Researcher: The target is a cupredoxin domain-containing protein from Betaproteobacteria, with this sequence: MIMQRIHAFLVPLLLTASLAVANGPAATAGPAVEVLIEEYKFKPADLKIKAGTTVKWVNKERRTSHSVLFTGPGGFESARFFPDESYSRKFDKPGIYPYTCGPHPEMLGKIEVVD

The starting binder is an antibody Fv: VH: QVQLVQSGAEVKKPGSSVKVSCKASGGTLSNGYIGWVRQAPGQGLEWVGSVITALGITNYARKFQGRVTITADKSSNIAYMELTSLRFEDTAVYYCARKGLEPRESSDDDQGYEKDVWGQGTTVTVSS VL: QSALTQPPSASGSPGQSVTISCTGTYNNGEQFDFESWYQQHAGKVPKLMIFEGMLADSGVPDRFSGSKSGNTASLTVSGLQAEDEADYYCSSRLPGKRVYVFGGGTKLTVL

Backbone model:
Amino acid sequence: MIMQRIHAFLVPLLLTASLAVANGPAATAGPAVEVLIEEYKFKPADLKIKAGTTVKWVNKERRTSHSVLFTGPGGFESARFFPDESYSRKFDKPGIYPYTCGPHPEMLGKIEVVD
Amino acid sequence: QVQLVQSGAEVKKPGSSVKVSCKASGGTLSNGYIGWVRQAPGQGLEWVGSVITALGITNYARKFQGRVTITADKSSNIAYMELTSLRFEDTAVYYCARKGLEPRESSDDDQGYEKDVWGQGTTVTVSS
Amino acid sequence: QSALTQPPSASGSPGQSVTISCTGTYNNGEQFDFESWYQQHAGKVPKLMIFEGMLADSGVPDRFSGSKSGNTASLTVSGLQAEDEADYYCSSRLPGKRVYVFGGGTKLTVL
């Protein structure tokens, strides 16, 4: 009595990362600058950039997710990003932009944008 | 290790104000978050507001907006909560609390968070 | 009235598992994080048990666990013990803000 092996092919669930198509070709004028997150700190905490610069926050923790939360005019909170993930934002408008991590309000940061 | 010691119990008349203090010891308030939570007799926890001490940023629950002022004096290491126009329903125990950050003091230093730290509570009684 | 709704009570016998729910009612397309669960014994200050889905501090027994799905978070206490009799509160930031809210609390009775 020969039992046929049934090969169940598990179709891998492709988590389609929605590649957010950028809204048209925005000219990126400034260089990208990194802010590292480790030991529950933004490094550097105070960052001065030219208008048009993209800032990239890179999570270097072992386990903890973070976000960036701006509460001034036009304020927002990024999605959570986990270890080795990152979040990027372009700053076009001069000004002072203090922020924290959402879940960790003791984690302080500031972006100063100049012309 | 940070400890939070609050001022003593207060009995107040309706329409008056109360200012509760919260002194940190074994650490500093300079780069901290201090939250204020109250609990009326037989009731649940209610968030009042907070201060991010380094930035001086305060946030208040909508219900207390206009009646509460939260401050921190970094030089004395004391946070304050002042509640004005007191009503009978403001009778409660008022707690200050500091949210913990994950320490790097052990071999498992990235695995957990520091304990939250709570003051012992300050009973405010509003009666005529 | 809290934006986070908990059952007012829960009960179980020693050794059983009990689950306490916390449901967010503020939802303009944003999702509550359900950041924290607190335990409070009668006459004591609150104690953080769960933060960001993980045990707070190494002193919290691993029979406590937190989970969430949609706008509902759950605290589960397995292997229930007499000392688990307490009030339990969920807590979250309001979406995109530094404003916090507690659930109404659940009195857990160990039978």

Where is the site?

Modeller: It lies mostly on target loops, including the G102 to E106 stretch, Y40, and the charged E77 and R80. Numbering is sequential along each chain. Structures and outcomes alike are computed, so every verdict comes from a prediction rather than an assay.

Researcher: What happens with heavy G100V and light Y100E?

Modeller: Heavy G100 grazes target E106, and light Y100 brushes target G102 and P105. The pair is predicted to be tolerated, leaving the start as the running best. Neither replacement keeps a steady contact and the binder shifts, suggesting those light touches are dispensable here.

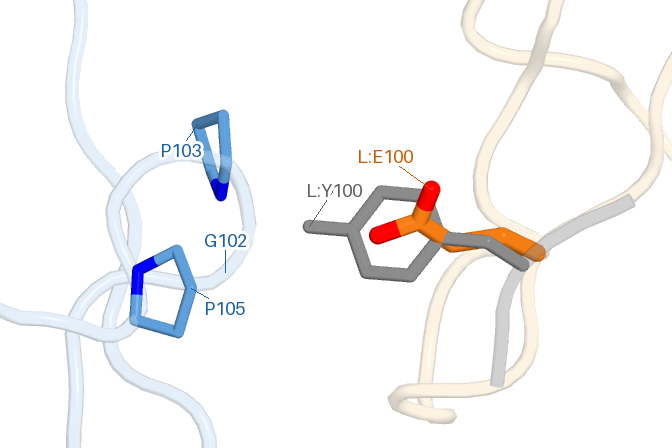
Light Y100E near target G102, P103 and P105, with the old side chain gray, the new orange and target residues blue. The close-ups each come from a single predicted structure, whose polar contacts are dashed; the description keeps to bonds found in a majority of the models.

Researcher: And heavy T28S, I52V and K99Y?

Modeller: Heavy T28 has no steady partner, I52 rests on target P105, and K99 hydrogen-bonds to the target P103 backbone. The predicted loss is large. No reliable pose emerges. Tyrosine may fit poorly where slender lysine reaches the backbone, but that mutation is not isolated.

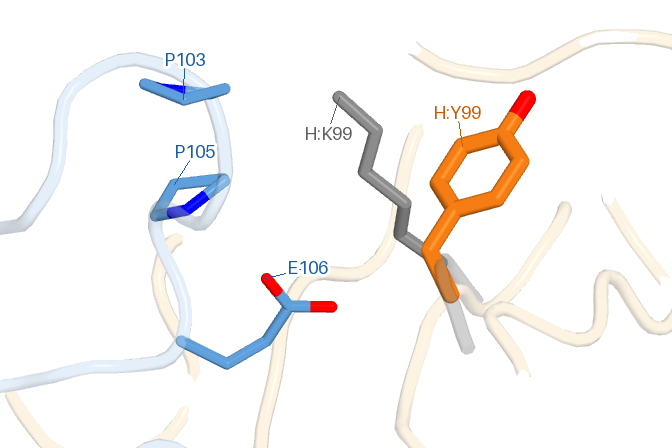
Heavy K99Y laid onto the earlier pose, with target P103, P105 and E106.

Researcher: What about heavy D109S with light F51K and Y100D?

Modeller: Heavy D109 lacks a regular contact, light F51 lies against target H104, and light Y100 skims target G102 and P105. This variant ranks lower. Its placement is uncertain, though replacing aromatic rings with charges beside this loop could be costly.

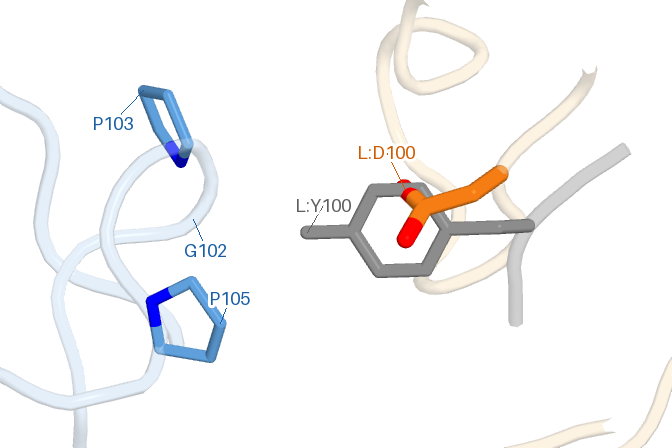
Light Y100D with target G102, P103 and P105.

Researcher: How do heavy D110L and Y113F fare with light E52S?

Modeller: Heavy D110 grazes target R63, heavy Y113 meets target Y40, and light E52 forms a salt bridge with target R80. The result is a poorer predicted binder. Without a dependable pose, losing that charge pairing is only a plausible cause.

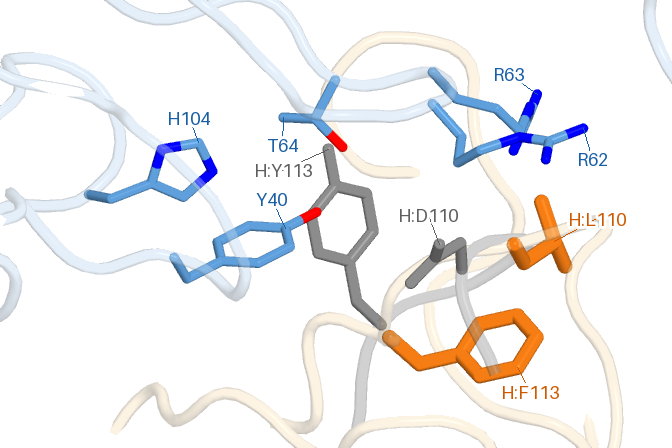
Heavy Y113F and D110L with target Y40, R62, R63 and H104.

Researcher: And heavy E102D with light E52L?

Modeller: Heavy E102 has no stable contact, while light E52 pairs with target R80. The combination is predicted to be severely damaging. The pose is unresolved, but leucine cannot form a salt bridge, and both variants lacking this glutamate fall, which suggests it matters.

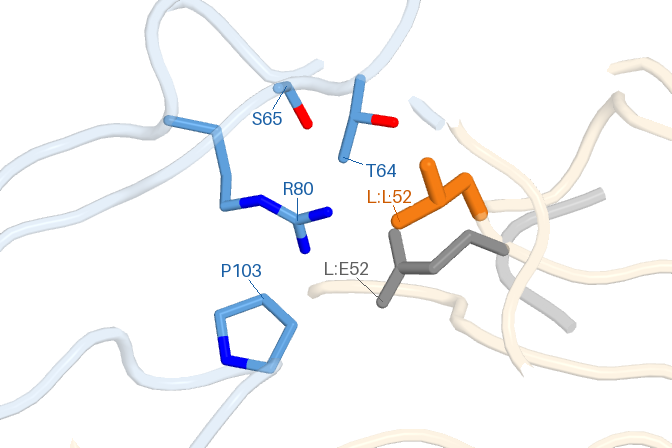
Light E52L with target T64, S65, R80 and P103.

Researcher: What of heavy D110Y with light D33I and Y100N?

Modeller: Light D33 also bridges to target R80, while heavy D110 and light Y100 make their glancing contacts. The ranking hardly changes. In a shifted pose, heavy Y110 brushes target R63, light I33 brushes target E77, and light N100 has no steady partner. New hydrogen bonds from light R98 to the target backbone may offset the lost bridge.

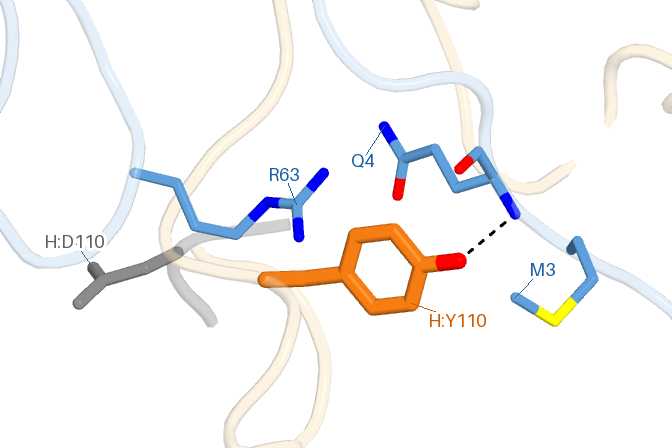
Heavy D110Y with target M3, Q4 and R63, the old binder laid onto the new pose.

Researcher: And heavy Y33D with heavy Y113F?

Modeller: Heavy Y33 covers target P105 and E106, and heavy Y113 leans on target Y40. This scores far below the running best. No trustworthy pose results, but aspartate would remove a ring from the proline and could repel the neighbouring glutamate.

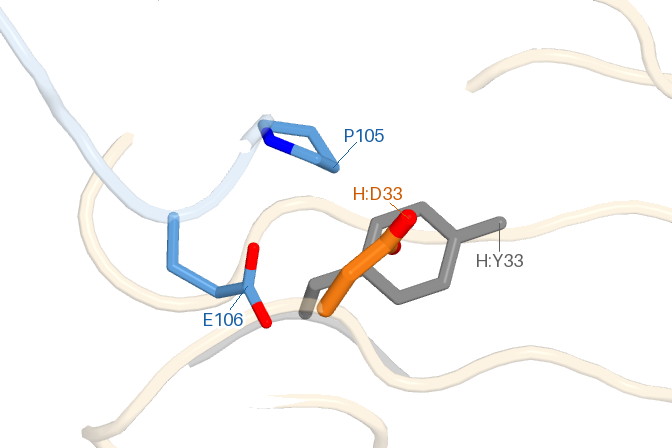
Heavy Y33D laid onto the earlier pose, with target P105 and E106.

Researcher: What do heavy E102W and light F51N do?

Modeller: Heavy E102 is unengaged, and light F51 sits against target H104. The variant ranks about level, so the start remains the running best. Neither new residue holds a contact, but the binder shifts and heavy E114 reaches target Y40. The ring at light 51 appears replaceable in this setting.

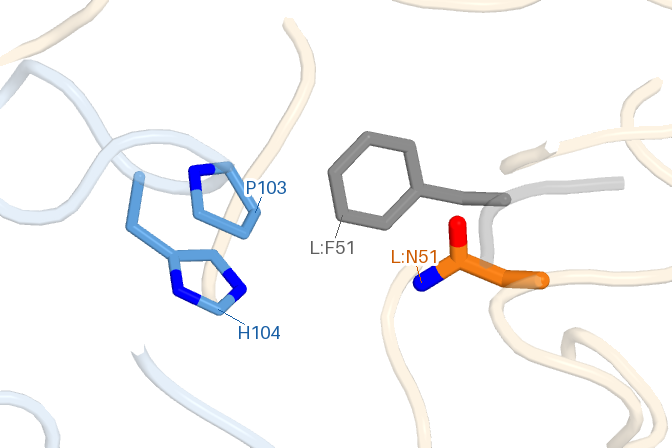
Light F51N with target P103 and H104.

Researcher: How about heavy G112L with light R98L?

Modeller: Heavy G112 has no steady contact. Light R98 lies against target L69 and T100, hydrogen-bonding to T71 and T100. This is a predicted gain, and both mutations carry forward. With a shift in pose, heavy L112 meets target Y40, and light L98 nestles against target L69, T71, G102 and P105. Added nonpolar packing probably outweighs the lost hydrogen bonds, though either leucine could be responsible.

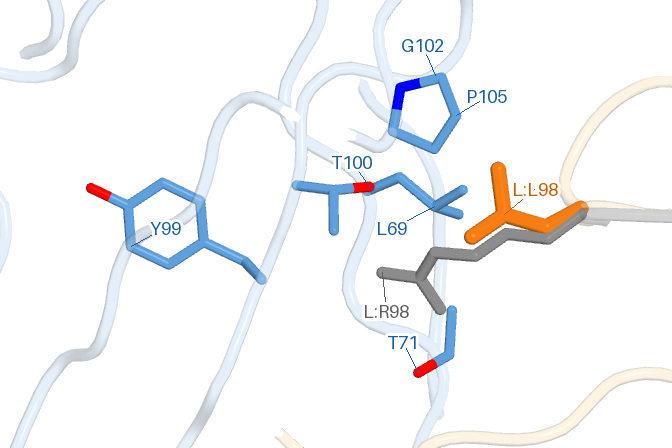
Light R98L with target L69, T71, T100, G102 and P105.

Researcher: And light Y26I with light Y100A?

Modeller: Light Y26 has no regular partner, and light Y100 only skims target G102 and P105. The variant ranks lower than the new running best. The pose moves, and neither replacement engages the target steadily. The contacts do not explain this loss.

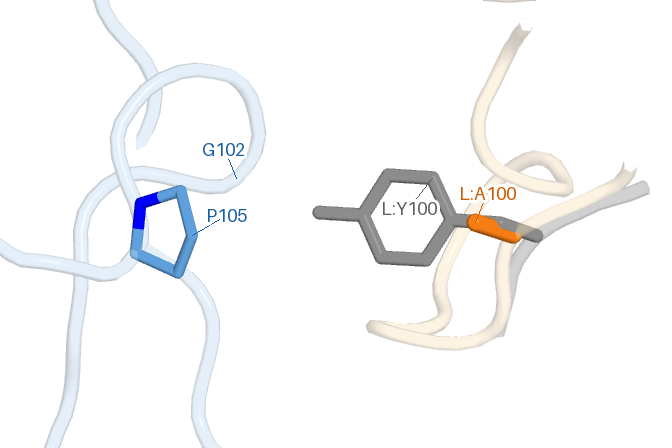
Light Y100A with target G102 and P105.

Researcher: What follows from heavy G100L and light R93I?

Modeller: Heavy G100 grazes target E106. Light R93, though near the like-charged target R80, bridges to target E77 and rests on target G102, hydrogen-bonding to its backbone. A large predicted loss follows. The binder shifts, heavy L100 has no steady contact, and light I93 merely brushes target G102 and P103. Losing arginine's polar bonds is the likely cause.

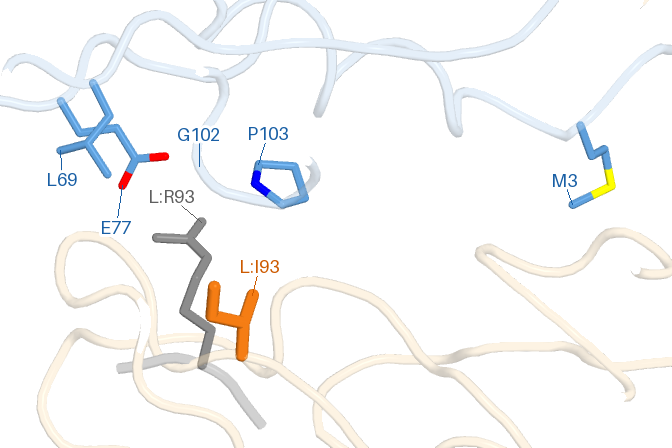
Light R93I with target L69, E77, G102 and P103.

Researcher: And heavy Y33F with light K97R?

Modeller: Heavy Y33 now rests on target P105, while light K97 lightly touches target L69 and E77. This better predicted binder becomes the running best. In the adjusted pose, heavy F33 stays on the proline and light R97 grazes target L69. The ring seems sufficient without its hydroxyl, but the contacts neither explain the gain nor assign it to one mutation.

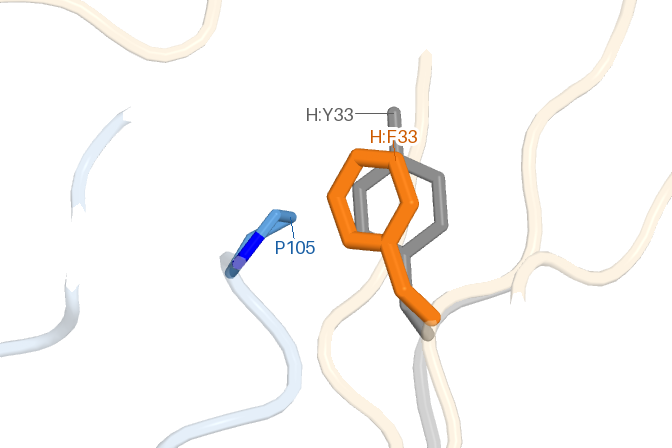
Heavy Y33F with target P105.

Researcher: What about heavy L112I with light R93I?

Modeller: Heavy L112 sits on target Y40, and light R93 holds target E77 and G102. The variant ranks far lower. The pose shifts, with heavy I112 against target E39 and Y40, and light I93 scarcely reaching target G102 and P103. A second steep fall with this mutation strengthens the case for arginine.

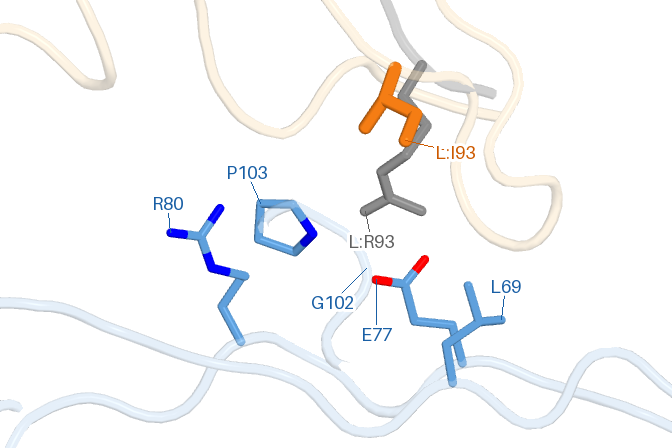
Light R93I with target E77, R80, G102 and P103.

Researcher: How do heavy A54L and E114R fare with light L98H?

Modeller: Heavy A54 grazes target L108, heavy E114 sits near the like-charged target E106, and light L98 contacts target L69 and P105. The set is predicted to be tolerated, and is not carried forward. Heavy L54 presses on target L108, and heavy R114 bridges to target E106. Light H98 keeps the packing and hydrogen-bonds to target T100 and the G102 backbone. The cost of burying polar groups may cancel these additions.

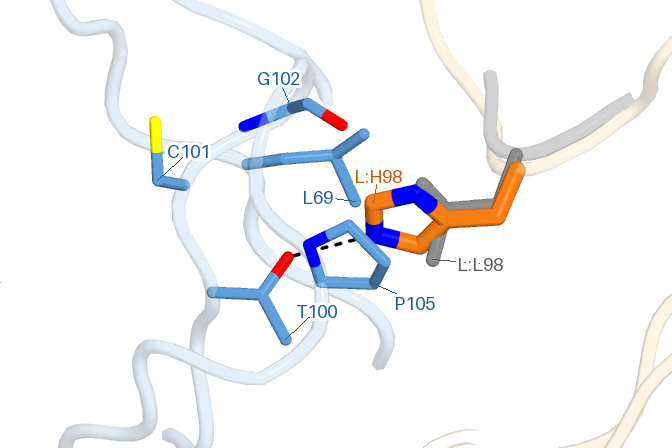
Light L98H with target L69, T100, G102 and P105, the old binder laid onto the new pose.

Researcher: And heavy N31R and Y113F with light P95I?

Modeller: Neither heavy residue has a steady contact in the running best, and light P95 brushes target E77. The variant scores above the running best and replaces it. Light I95 still only brushes that glutamate, and heavy R31 and F113 remain unengaged, so the contacts leave this gain unexplained.

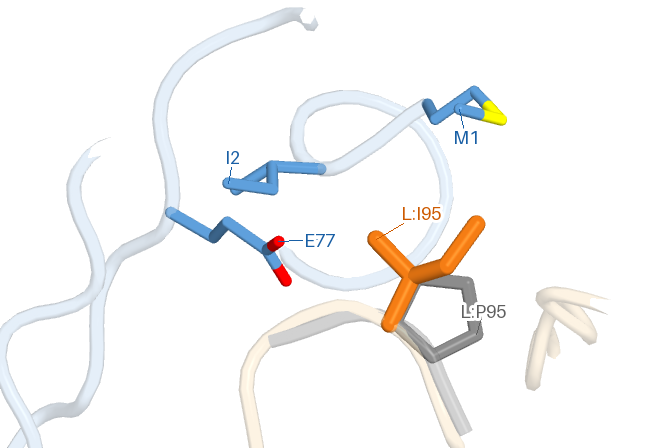
Light P95I with target M1, I2 and E77.

Researcher: Which design is best overall?

Modeller: That one, which ranks far higher than the start. It carries heavy N31R, Y33F, G112L and Y113F, plus light P95I, K97R and R98L, and its predicted interface is confident.

Its sequence is: VH: QVQLVQSGAEVKKPGSSVKVSCKASGGTLSRGFIGWVRQAPGQGLEWVGSVITALGITNYARKFQGRVTITADKSSNIAYMELTSLRFEDTAVYYCARKGLEPRESSDDDQLFEKDVWGQGTTVTVSS VL: QSALTQPPSASGSPGQSVTISCTGTYNNGEQFDFESWYQQHAGKVPKLMIFEGMLADSGVPDRFSGSKSGNTASLTVSGLQAEDEADYYCSSRLIGRLVYVFGGGTKLTVL

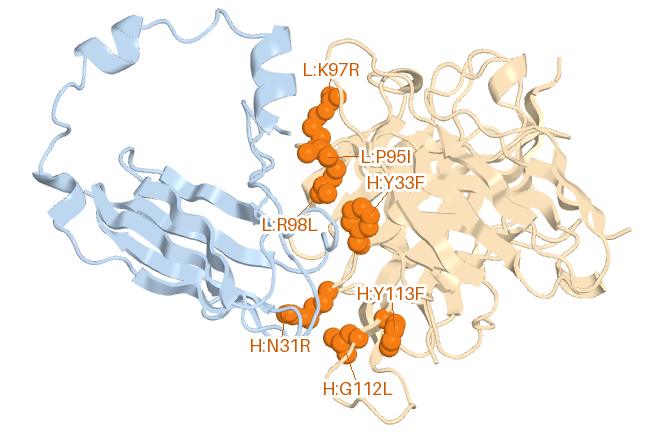
The final complex, with the target pale blue, the binder pale orange and side chains that differ from the start as orange spheres.

Researcher: What does this target want from a binder?

Modeller: The predictions favor complementary charges: arginine at light 93 for target E77 and the G102 backbone, and glutamate at light 52 for target R80. Around these they favor nonpolar packing, with a ring at heavy 33 on target P105, leucine at light 98 against target L69, T71 and P105, and leucine at heavy 112 on target Y40. The final model also places heavy I52 and L55 on target L108, and heavy D108 and D110 in salt bridges with target R62.

They disfavor isoleucine at light 93, removing the acid at light 52, aspartate at heavy 33 and possibly tyrosine at heavy 99, while extra polar bonds do not guarantee a predicted gain. Because the mutations come in groups, each preference remains an inference.